A protein surface that mixes charges with grease poses an awkward problem for a binder. Acidic side chains ask for positive partners, basic ones for negative partners, and the hydrophobic patches between them for close, nonpolar packing. Exposed backbone adds a further demand, because its polar groups are best satisfied by hydrogen bonds. A good binder has to meet all of these needs at once, on one small face.

The target here is a YgjP-like metallopeptidase domain-containing protein from Bacteria, and the binder is a nanobody, a single antibody domain that makes contact mostly through three loops, CDR1, CDR2 and CDR3. No experiment stands behind these notes: the structures and the effects on binding are all computational predictions.

The target sequence: MSKWKDKYEFKKEVVKYADKLDVTFKRISVRPMSRKWASCSTDGNLNFNDELIEMDKKLGRYVIVHELLHFHYPNHGKLWKSLMRAYLGDYEKLEKQLKSISCR

The starting nanobody: EVQLVESGGGLVQAGGSLRLSCAASGFTISIAYATWYRQAPGKEREWVAAIDSDGSTLYADSVKGRFTISRDNSKNTVYLQMNSLKPEDTAVYYCNVRIVDPRIRRGRYWGQGTQVTVSS

Predicted starting complex, target first:
């Protein structure tokens, strides 16, 4: 129940959050990446690590909201943290889970 | 100076087809992330289909297999081919683009909308 169907479902979720957060981009890619879950180029290309597709949806949502909020809030200040909690709940638990995966 | 003009809407019987067009001016459509949205009376606007700058497409589950988004760069136009139309497809359809280009104010741009009405 908690897994992504495919990369297209993931991209649709990115668009959904981008609409809510008023974020502009020109392309979304889900592709192999090393040592990063996501990145955004100044040219408007959003990249997400394809390993996220095989994980719990909550982890993928964490990465999406995290990256999109940085378009408006470049630091992890109070407002950024407040919005992360509003969209994700206990996002710090999700962050910890992701860190335990990436170094294995 | 960025403009989007939708056309092709109208009244059609269930099971029928329509082709919507979104003609762009003031920028080159191939550099944009283009999206069709729709809004039925009393409902929130929902996204329907998207095509990115390299031609990759996405569809809402409710329209997948029935609708096709496409782009004709020579006409600077994005299309939405709508087949097997259902009464629940009745809505105002909006073209939207996201533009990331140093010559144009970065942001989202909307057309005025075109009405699609599907009767049983």
């Amino acid at each position: 129940m908690s897994k992504w169907k495919d990369k297209y479902e993931f991209k649709k979720e990115v668009v959904k959050y981008a609409d809510k957060l008023d974020v502009t981009f020109k392309r979304i890619s889900v592709r192999p990446m090393s040592r990063k879950w996501a990145s955004c180029s100044t040219d408007g290309n959003l990249n997400f690590n394809d390993e996220l597709i095989e994980m719990d949806k909550k982890l993928g949502r964490y990465v999406i909201v995290h990256e999109l909020l940085h378009f408006h809030y470049p630091n992890h200040g109070k407002l950024w943290k407040s919005l992360m909690r509003a969209y994700l709940g206990d996002y710090e638990k999700l962050e910890k889970q992701l860190k335990s995966i990436s170094c294995r | 100076e960025v403009q989007l003009v939708e056309s092709g809407g109208g009244l059609v019987q269930a099971g029928g087809s329509l082709r919507l067009s979104c003609a762009a001016s003031g920028f080159t459509i191939s550099i944009a992330y283009a999206t069709w949205y729709r809004q039925a009376p009393g409902k929130e606007r929902e996204w329907v289909a998207a095509i990115d700058s390299d031609g990759s497409t996405l569809y809402a589950d409710s329209v997948k297999g029935r609708f096709t988004i496409s782009r004709d760069n020579s006409k600077n136009t994005v299309y939405l081919q709508m087949n097997s139309l259902k009464p629940e497809d009745t809505a105002v359809y909006y073209c939207n683009v996201r533009i990331v280009d140093p010559r144009i104010r970065r942001g989202r741009y909307w057309g005025q909308g075109t009405q699609v009405t599907v009767s049983s």

Residues are numbered sequentially along each chain, not by an antibody scheme. On the target, the site includes the acidic residues Asp19 and Asp22, the basic residues Lys11, Lys12, Lys26 and Arg27, and the hydrophobic residues Val15 and Phe25. In the starting model, the binder's Tyr33 in CDR1 packs against target Val15, Phe25 and Lys26. In CDR2, Asp54 forms a salt bridge with target Arg27, and Leu58 rests on target Tyr8 and Lys11. In CDR3, Arg98 and Arg108 pair with the target's acidic residues, while Val100 sits against Thr24, Phe25, Asp43 and Gly44.

Trial 1 makes one mutation in CDR2, D52V. Here's what D52V does to this binder: it is predicted to raise affinity, and it is carried forward. In the starting design, Asp52 packs against target Arg27. Val52 packs against target Phe25 instead, and nearby Tyr33 gains a hydrogen bond to the backbone of target Val23. A likely reason is that a small nonpolar side chain suits the aromatic ring of Phe25 better than a charged one does.

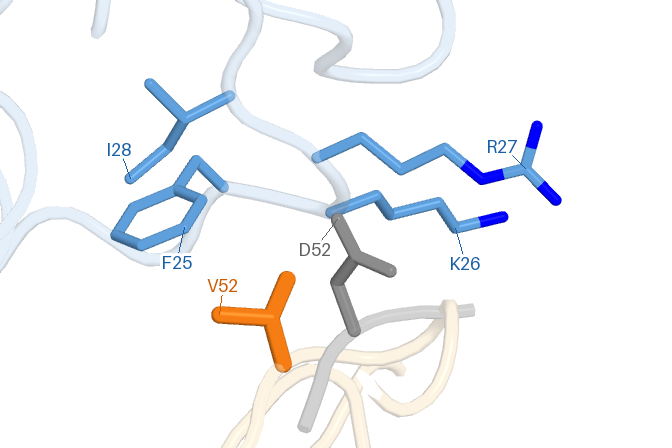
Close-up of D52V, with the old side chain in gray, the new one in orange and target residues Phe25, Lys26, Arg27 and Ile28 in blue. Each close-up shows one of several predicted models, with close polar atoms joined by dashes; the text counts only contacts that most of the models share.

Trial 2 turns to CDR3 with R98L. Status of R98L: predicted affinity is greatly diminished versus the running best, so the mutation is dropped. Arg98 forms salt bridges with target Asp19 and Asp22, and its side chain also hydrogen-bonds to Thr24 and to the backbone of Val23. For Leu98 the model offers no placement it can trust, so no new contacts can be read. Leucine has no charge to offer two acidic residues, which probably explains much of the loss in this background.

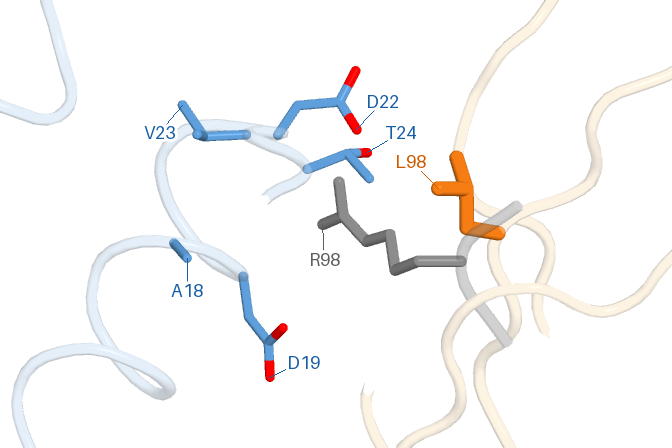
Close-up of R98L, with target residues Ala18, Asp19, Asp22, Val23 and Thr24.

Trial 3 tests Y33F in CDR1, a change that removes a single hydroxyl group. The Y33F variant has been scored against the running best, and its predicted binding is judged equivalent. It is not carried forward. Tyr33 hydrogen-bonds to target Asp19 and to the backbone of Val23, and packs against Thr24 and Phe25. Phe33 gives up both hydrogen bonds but keeps the packing. The aromatic ring, present in both versions, may therefore matter more here than the hydroxyl.

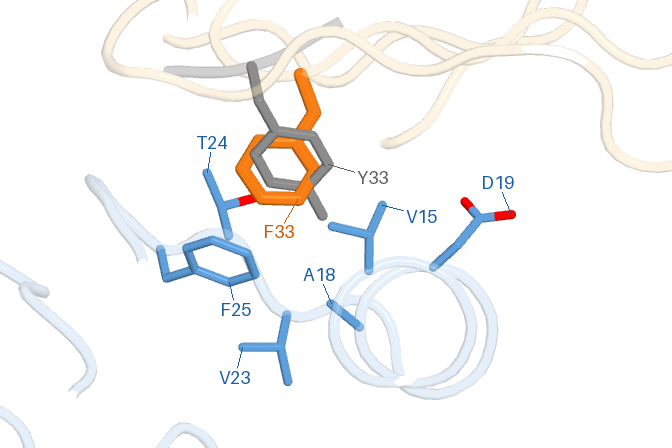
Close-up of Y33F, with target residues Val15, Ala18, Asp19, Val23, Thr24 and Phe25.

Trial 4 stays in CDR1 with I31S. Here's what I31S does to this binder: it is predicted to lower affinity by a wide margin, and the running best stands. Neither Ile31 nor Ser31 has a lasting contact with the target. Around them, Tyr33 loses its hydrogen bond to the backbone of target Val23, while Tyr33 and Leu58 both gain packing on target Val15. With small gains and losses on both sides, the contacts do not explain so large a drop.

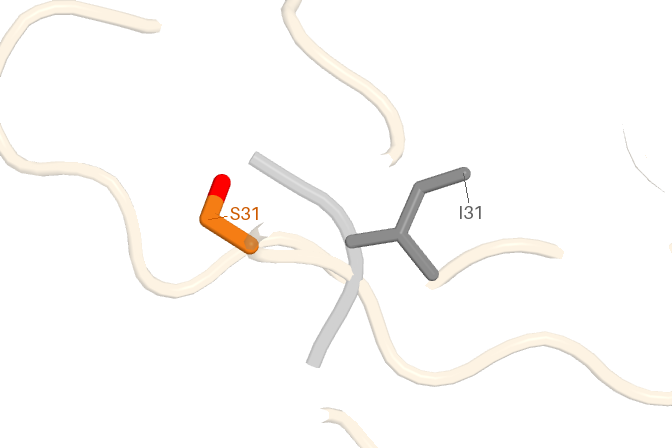
Close-up of I31S, where no target residue is close enough to be drawn.

Trial 5 combines three mutations, Y33F, V52Q and R98L. Status of the trio: predicted affinity is improved over the running best, and all three are carried forward. Phe33 now packs against target Val15, Phe25 and Lys26. The side chain of Gln52 hydrogen-bonds to the backbone of Ile28, where Val52 had only packed on Phe25. Leu98 gives up the salt bridges of Arg98 and settles against Thr24 and Phe25. Taken singly, Y33F was neutral and R98L was costly, so the gain depends on the combination, or on V52Q, which has not been tested alone. The contacts suggest an exchange of charge pairing for nonpolar packing and one new polar contact, but they cannot divide the credit.

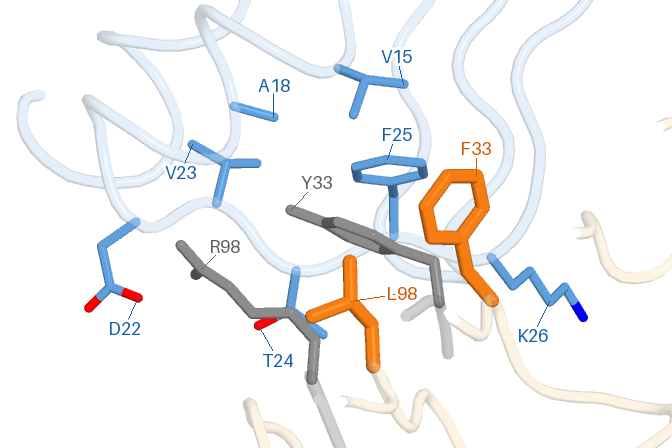
Close-up of Y33F and R98L, with target residues Val15, Ala18, Asp22, Val23, Thr24, Phe25 and Lys26.

Trial 6 makes three mutations on this new background: F33V in CDR1, with S53D and L58G in CDR2. The variant has been scored against the running best, and its predicted binding is judged far worse. It is set aside. Before the change, Phe33 packs against target Val15, Phe25 and Lys26. Ser53 hydrogen-bonds to the backbone of Lys26, and Leu58 covers Tyr8, Lys11 and Lys12. None of the three replacements can be placed reliably. Trimming two large nonpolar side chains probably costs packing, though the share of each mutation is unknown.

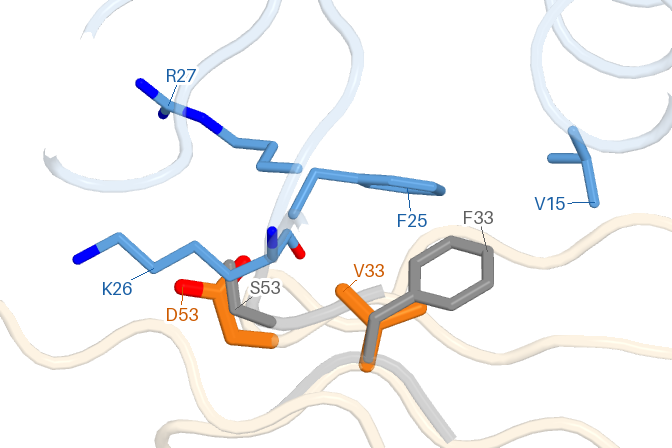
Close-up of F33V and S53D, the variant laid onto the earlier design's pose, with target residues Val15, Phe25, Lys26 and Arg27.

Trial 7 also changes three positions: F33G, L58F and R106T. Here's what the set does to this binder: it is predicted to lower affinity severely, and none of it is kept. Phe33 and Leu58 start with the packing just described, while the side chain of Arg106, in CDR3, hydrogen-bonds to the backbone of target Thr24 and Thr42. The model is not sure where any of the new side chains goes. Glycine has no side chain to replace the ring of Phe33, which may contribute, but the three effects cannot be separated.

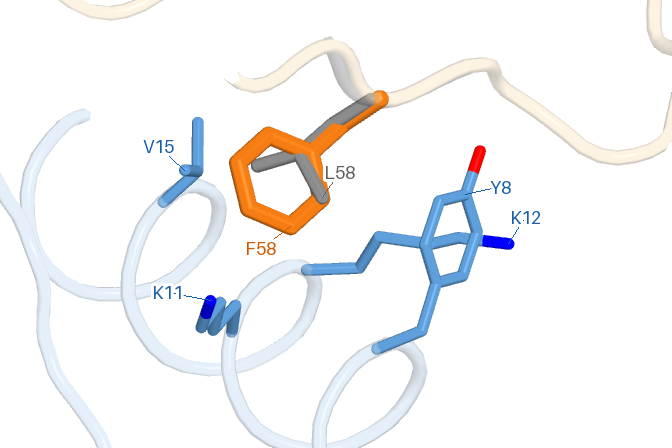
Close-up of L58F, the variant laid onto the earlier design's pose, with target residues Tyr8, Lys11, Lys12 and Val15.

Trial 8 brings together L58I, V100I and R106A. Status of this set: predicted affinity is heavily diminished versus the running best, which remains in place. Leu58 lies on target Tyr8, Lys11 and Lys12, Val100 touches Thr24, Phe25, Asp43 and Gly44, and Arg106 bonds to the backbone of Thr24 and Thr42. The replacements have no dependable position in the model. Alanine cannot make the side-chain hydrogen bonds of Arg106, which is one plausible cost, but the two isoleucines may matter as well.

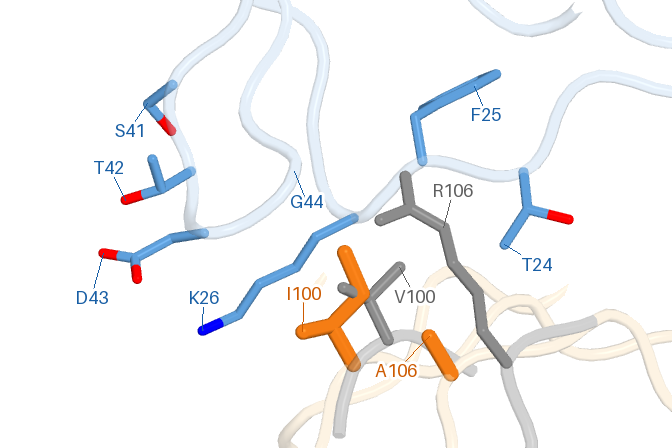
Close-up of V100I and R106A, with target residues Thr24, Phe25, Lys26, Ser41, Thr42, Asp43 and Gly44.

Trial 9 returns to single changes with Y59R, at the end of CDR2. The Y59R variant has been scored against the running best, and its predicted binding is judged worse. It is not carried forward. The backbone of Tyr59 hydrogen-bonds to target Tyr8 and Lys12, whereas that of Arg59 keeps only the bond to Lys12. Nearby, the binder's Lys64 also loses its packing on Tyr8. Adding a positive charge close to target Lys12 may be unfavorable.

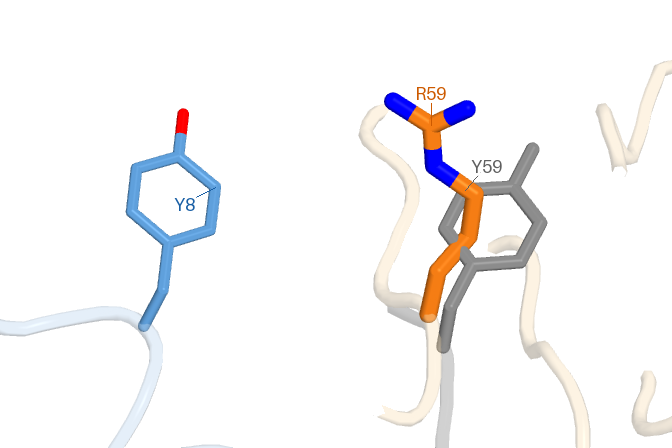
Close-up of Y59R, with target residue Tyr8.

Trial 10 tests Q52D in CDR2. Here's what Q52D does to this binder: it is predicted to lower affinity strongly, and the running best keeps its glutamine. The side chain of Gln52 hydrogen-bonds to the backbone of target Ile28. Asp52 has no settled place in the model, so that contact cannot be confirmed. Aspartate is shorter and carries a negative charge, and it may be a poor stand-in for the longer, neutral glutamine.

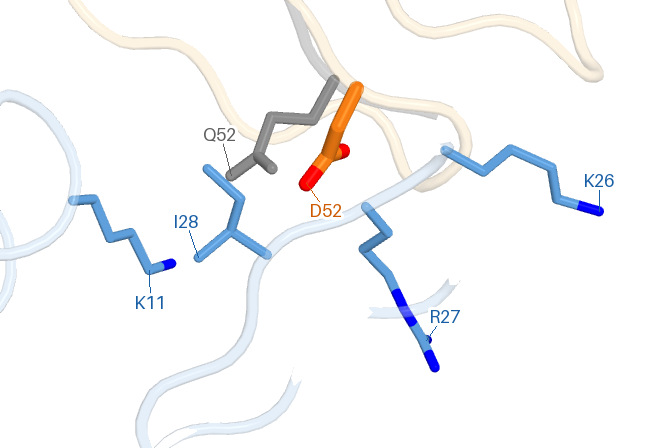
Close-up of Q52D, with target residues Lys11, Lys26, Arg27 and Ile28.

Trial 11 combines Q52D with L98R and V100A. Status of this set: predicted affinity is much diminished versus the running best, and the set is rejected. This time the new contacts can be read. Asp52 packs against target Arg27, and Arg98 recovers a salt bridge with Asp19 and a hydrogen bond to the backbone of Val23. Ala100, however, touches only Phe25, where Val100 had reached Thr24, Asp43 and Gly44 too. Arg106 also loses its hydrogen bonds to the backbone of Thr24 and Thr42. The regained charge pairing evidently does not make up for the rest. Q52D alone was already very costly, so it may account for much of the loss, while the other two remain unresolved.

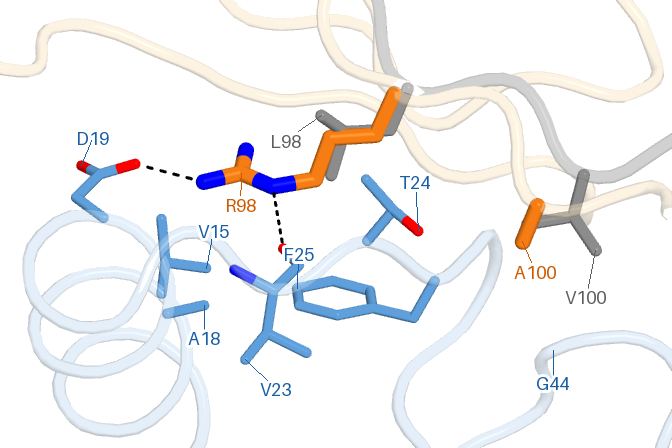
Close-up of L98R and V100A, with target residues Val15, Ala18, Asp19, Val23, Thr24, Phe25 and Gly44.

Trial 12 places a ring where there was no side chain, with G107H in CDR3. The G107H variant has been scored against the running best, and its predicted binding is judged worse. The glycine stays. Both Gly107 and His107 only graze target Thr24. The differences lie next door: Arg106 loses its hydrogen bond to the backbone of Thr42, and Arg108 loses one to the backbone of Ala18. Histidine's added bulk may disturb these two neighbors.

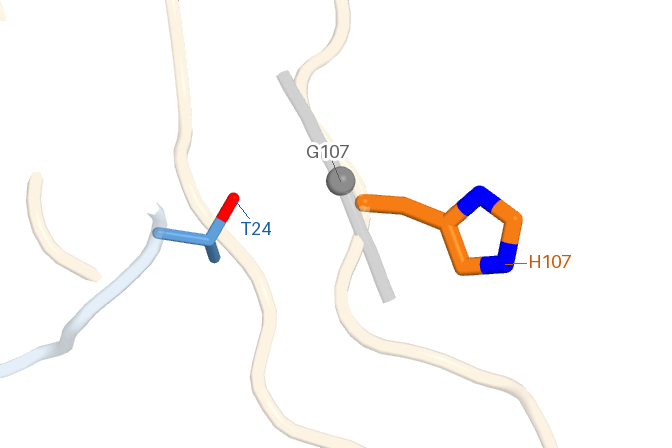
Close-up of G107H, with target residue Thr24.

Trial 13 goes back to CDR2 with Q52M. Here's what Q52M does to this binder: it is predicted to lower affinity by a large amount, and it is dropped. Gln52 makes a side-chain hydrogen bond to the backbone of target Ile28, and the model cannot settle on a position for Met52. Methionine is also a long side chain, but it lacks glutamine's polar amide group, so the loss of that hydrogen bond is a reasonable explanation.

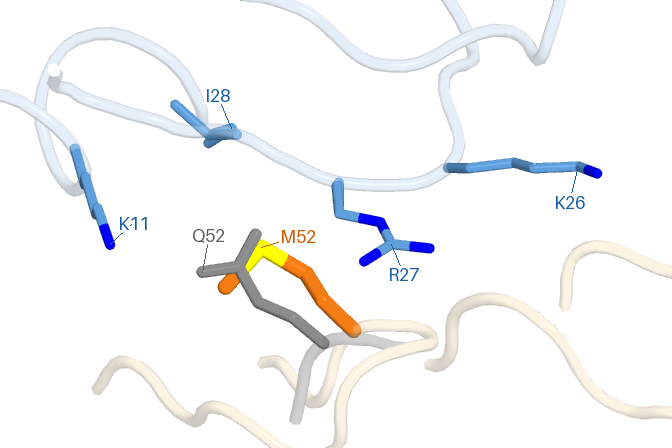
Close-up of Q52M, with target residues Lys11, Lys26, Arg27 and Ile28.

Trial 14 makes a modest change in CDR1, A32V. Status of A32V: predicted affinity is improved over the running best, and the mutation is carried forward. Ala32 has no lasting contact with the target, and Val32 does little more than brush Lys26. Elsewhere, Val100 loses its packing on target Gly44. The contacts therefore do not account for the gain.

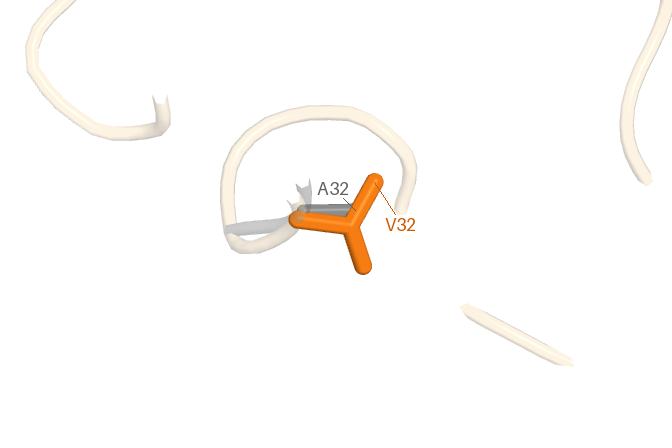
Close-up of A32V, where no target residue is close enough to be drawn.

Trial 15 examines R106T in CDR3, now on its own. The R106T variant has been scored against the running best, and its predicted binding is judged worse. Arginine is retained. The side chain of Arg106 hydrogen-bonds to the backbone of target Thr24 and Thr42 and packs on Thr24. Thr106 keeps only the packing. Threonine is much shorter, which probably explains why both hydrogen bonds disappear.

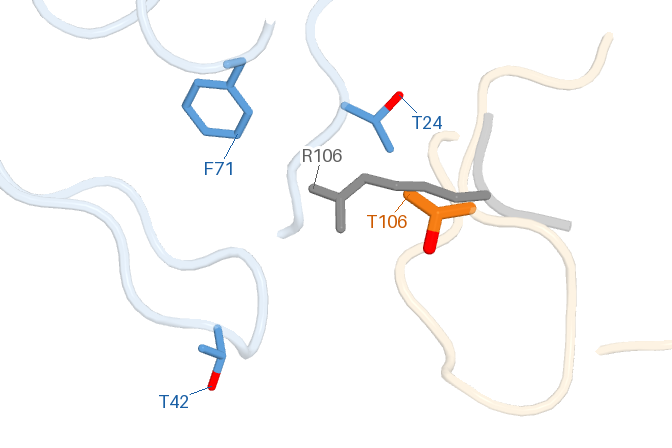
Close-up of R106T, with target residues Thr24, Thr42 and Phe71.

Trial 16 replaces a hydrophobic CDR3 residue with a small polar one, I99S. Here's what I99S does to this binder: it is predicted to lower affinity, and it goes no further. Ile99 and Ser99 both make only marginal contact with target Thr24, and no other contact changes. The interface offers no explanation for this result.

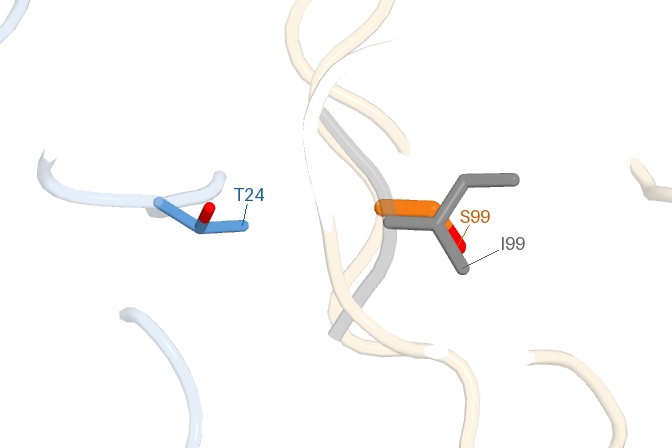
Close-up of I99S, with target residue Thr24.

Trial 17 exchanges an acidic residue for an aromatic one in CDR2, D54Y. Status of D54Y: predicted affinity is drastically diminished versus the running best, which is left unchanged. Asp54 packs against target Arg27, negative beside positive. Tyr54 cannot be positioned with any certainty. Tyrosine is bulkier and gives up the negative charge, and either difference could hurt next to an arginine.

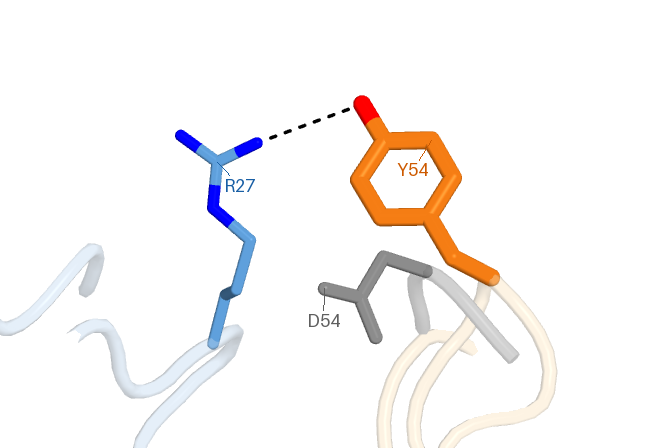
Close-up of D54Y, with target residue Arg27.

Trial 18 tests R108N, near the end of CDR3. The R108N variant has been scored against the running best, and its predicted binding is judged far worse. The arginine stays. Arg108 forms salt bridges with target Asp19 and Asp22, and its side chain hydrogen-bonds to the backbone of Ala18 and Val23. Asn108 has no reliable placement. Asparagine is shorter and uncharged, so it cannot form those salt bridges, and this is the likely source of the loss.

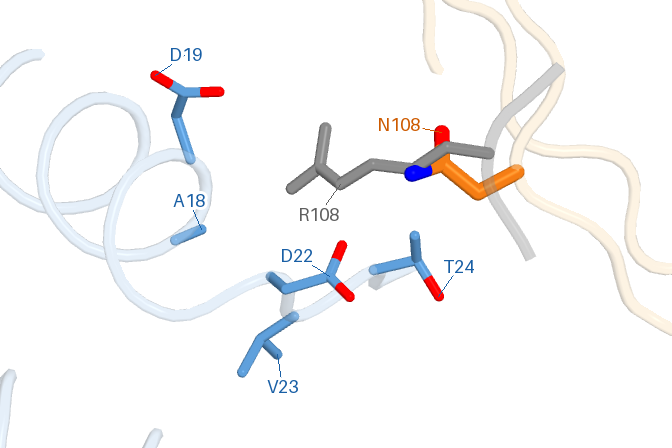
Close-up of R108N, with target residues Ala18, Asp19, Asp22, Val23 and Thr24.

Trial 19 visits CDR2 again with Q52L. Here's what Q52L does to this binder: it is predicted to lower affinity very substantially, and it is not adopted. Gln52 both packs on target Ile28 and hydrogen-bonds to its backbone. The model finds no trustworthy position for Leu52. Leucine is nonpolar and cannot make that hydrogen bond, which fits the result.

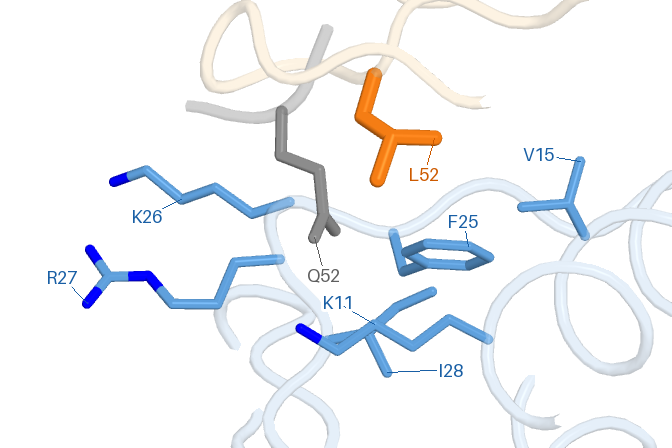
Close-up of Q52L, with target residues Lys11, Val15, Phe25, Lys26, Arg27 and Ile28.

The overall best is therefore the running best left by A32V. It differs from the starting nanobody at four positions, Val32, Phe33, Gln52 and Leu98, and its predicted affinity is far better than that of the start.

The final nanobody: EVQLVESGGGLVQAGGSLRLSCAASGFTISIVFATWYRQAPGKEREWVAAIQSDGSTLYADSVKGRFTISRDNSKNTVYLQMNSLKPEDTAVYYCNVLIVDPRIRRGRYWGQGTQVTVSS

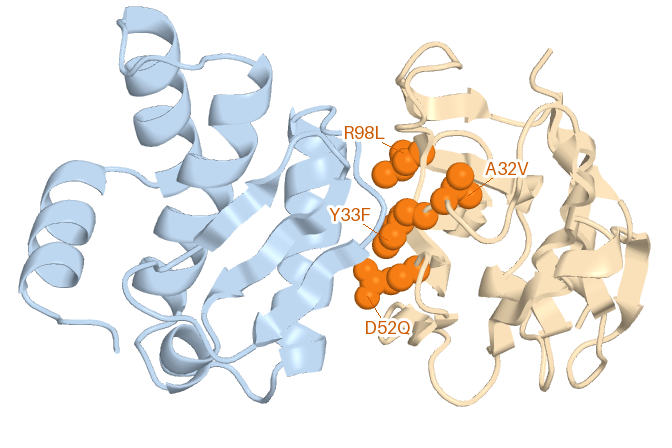
The whole final complex, with the target in pale blue, the binder in pale orange and the side chains that differ from the start as orange spheres.

What does this target want from a binder? The predictions favor charge at the edges, grease in the middle and a few well-placed polar side chains. Position 108 calls for arginine, facing target Asp19 and Asp22, and asparagine fails there. Position 54 favors aspartate beside target Arg27, and tyrosine is a poor replacement. Position 106 favors arginine, whose long side chain reaches the backbone of Thr24 and Thr42.

In the middle, an aromatic residue at position 33 and leucine at position 98 lie against the patch around Phe25. Leucine at 98 comes with a caution, since it hurt alone and was accepted only alongside Y33F and V52Q. Leu58 and Val100 also supply packing, but their replacements were tried only in groups, so their individual importance is unproven.

Position 52 teaches the most. Valine improved on aspartate in the original background, but once glutamine is in place, aspartate, methionine and leucine each cost a great deal. The predictions favor a neutral polar side chain that can hydrogen-bond to the backbone of Ile28. Tyrosine at 59 and glycine at 107 are also best left alone, as judged against arginine and histidine.

Finally, residues with little or no target contact still count. Serine at 31 or 99 is predicted to hurt, and valine at 32 to help, for reasons the contacts do not show. The advice the predictions support is to protect the charged and hydrogen-bonding anchors, keep the center nonpolar, and test combinations as well as single changes.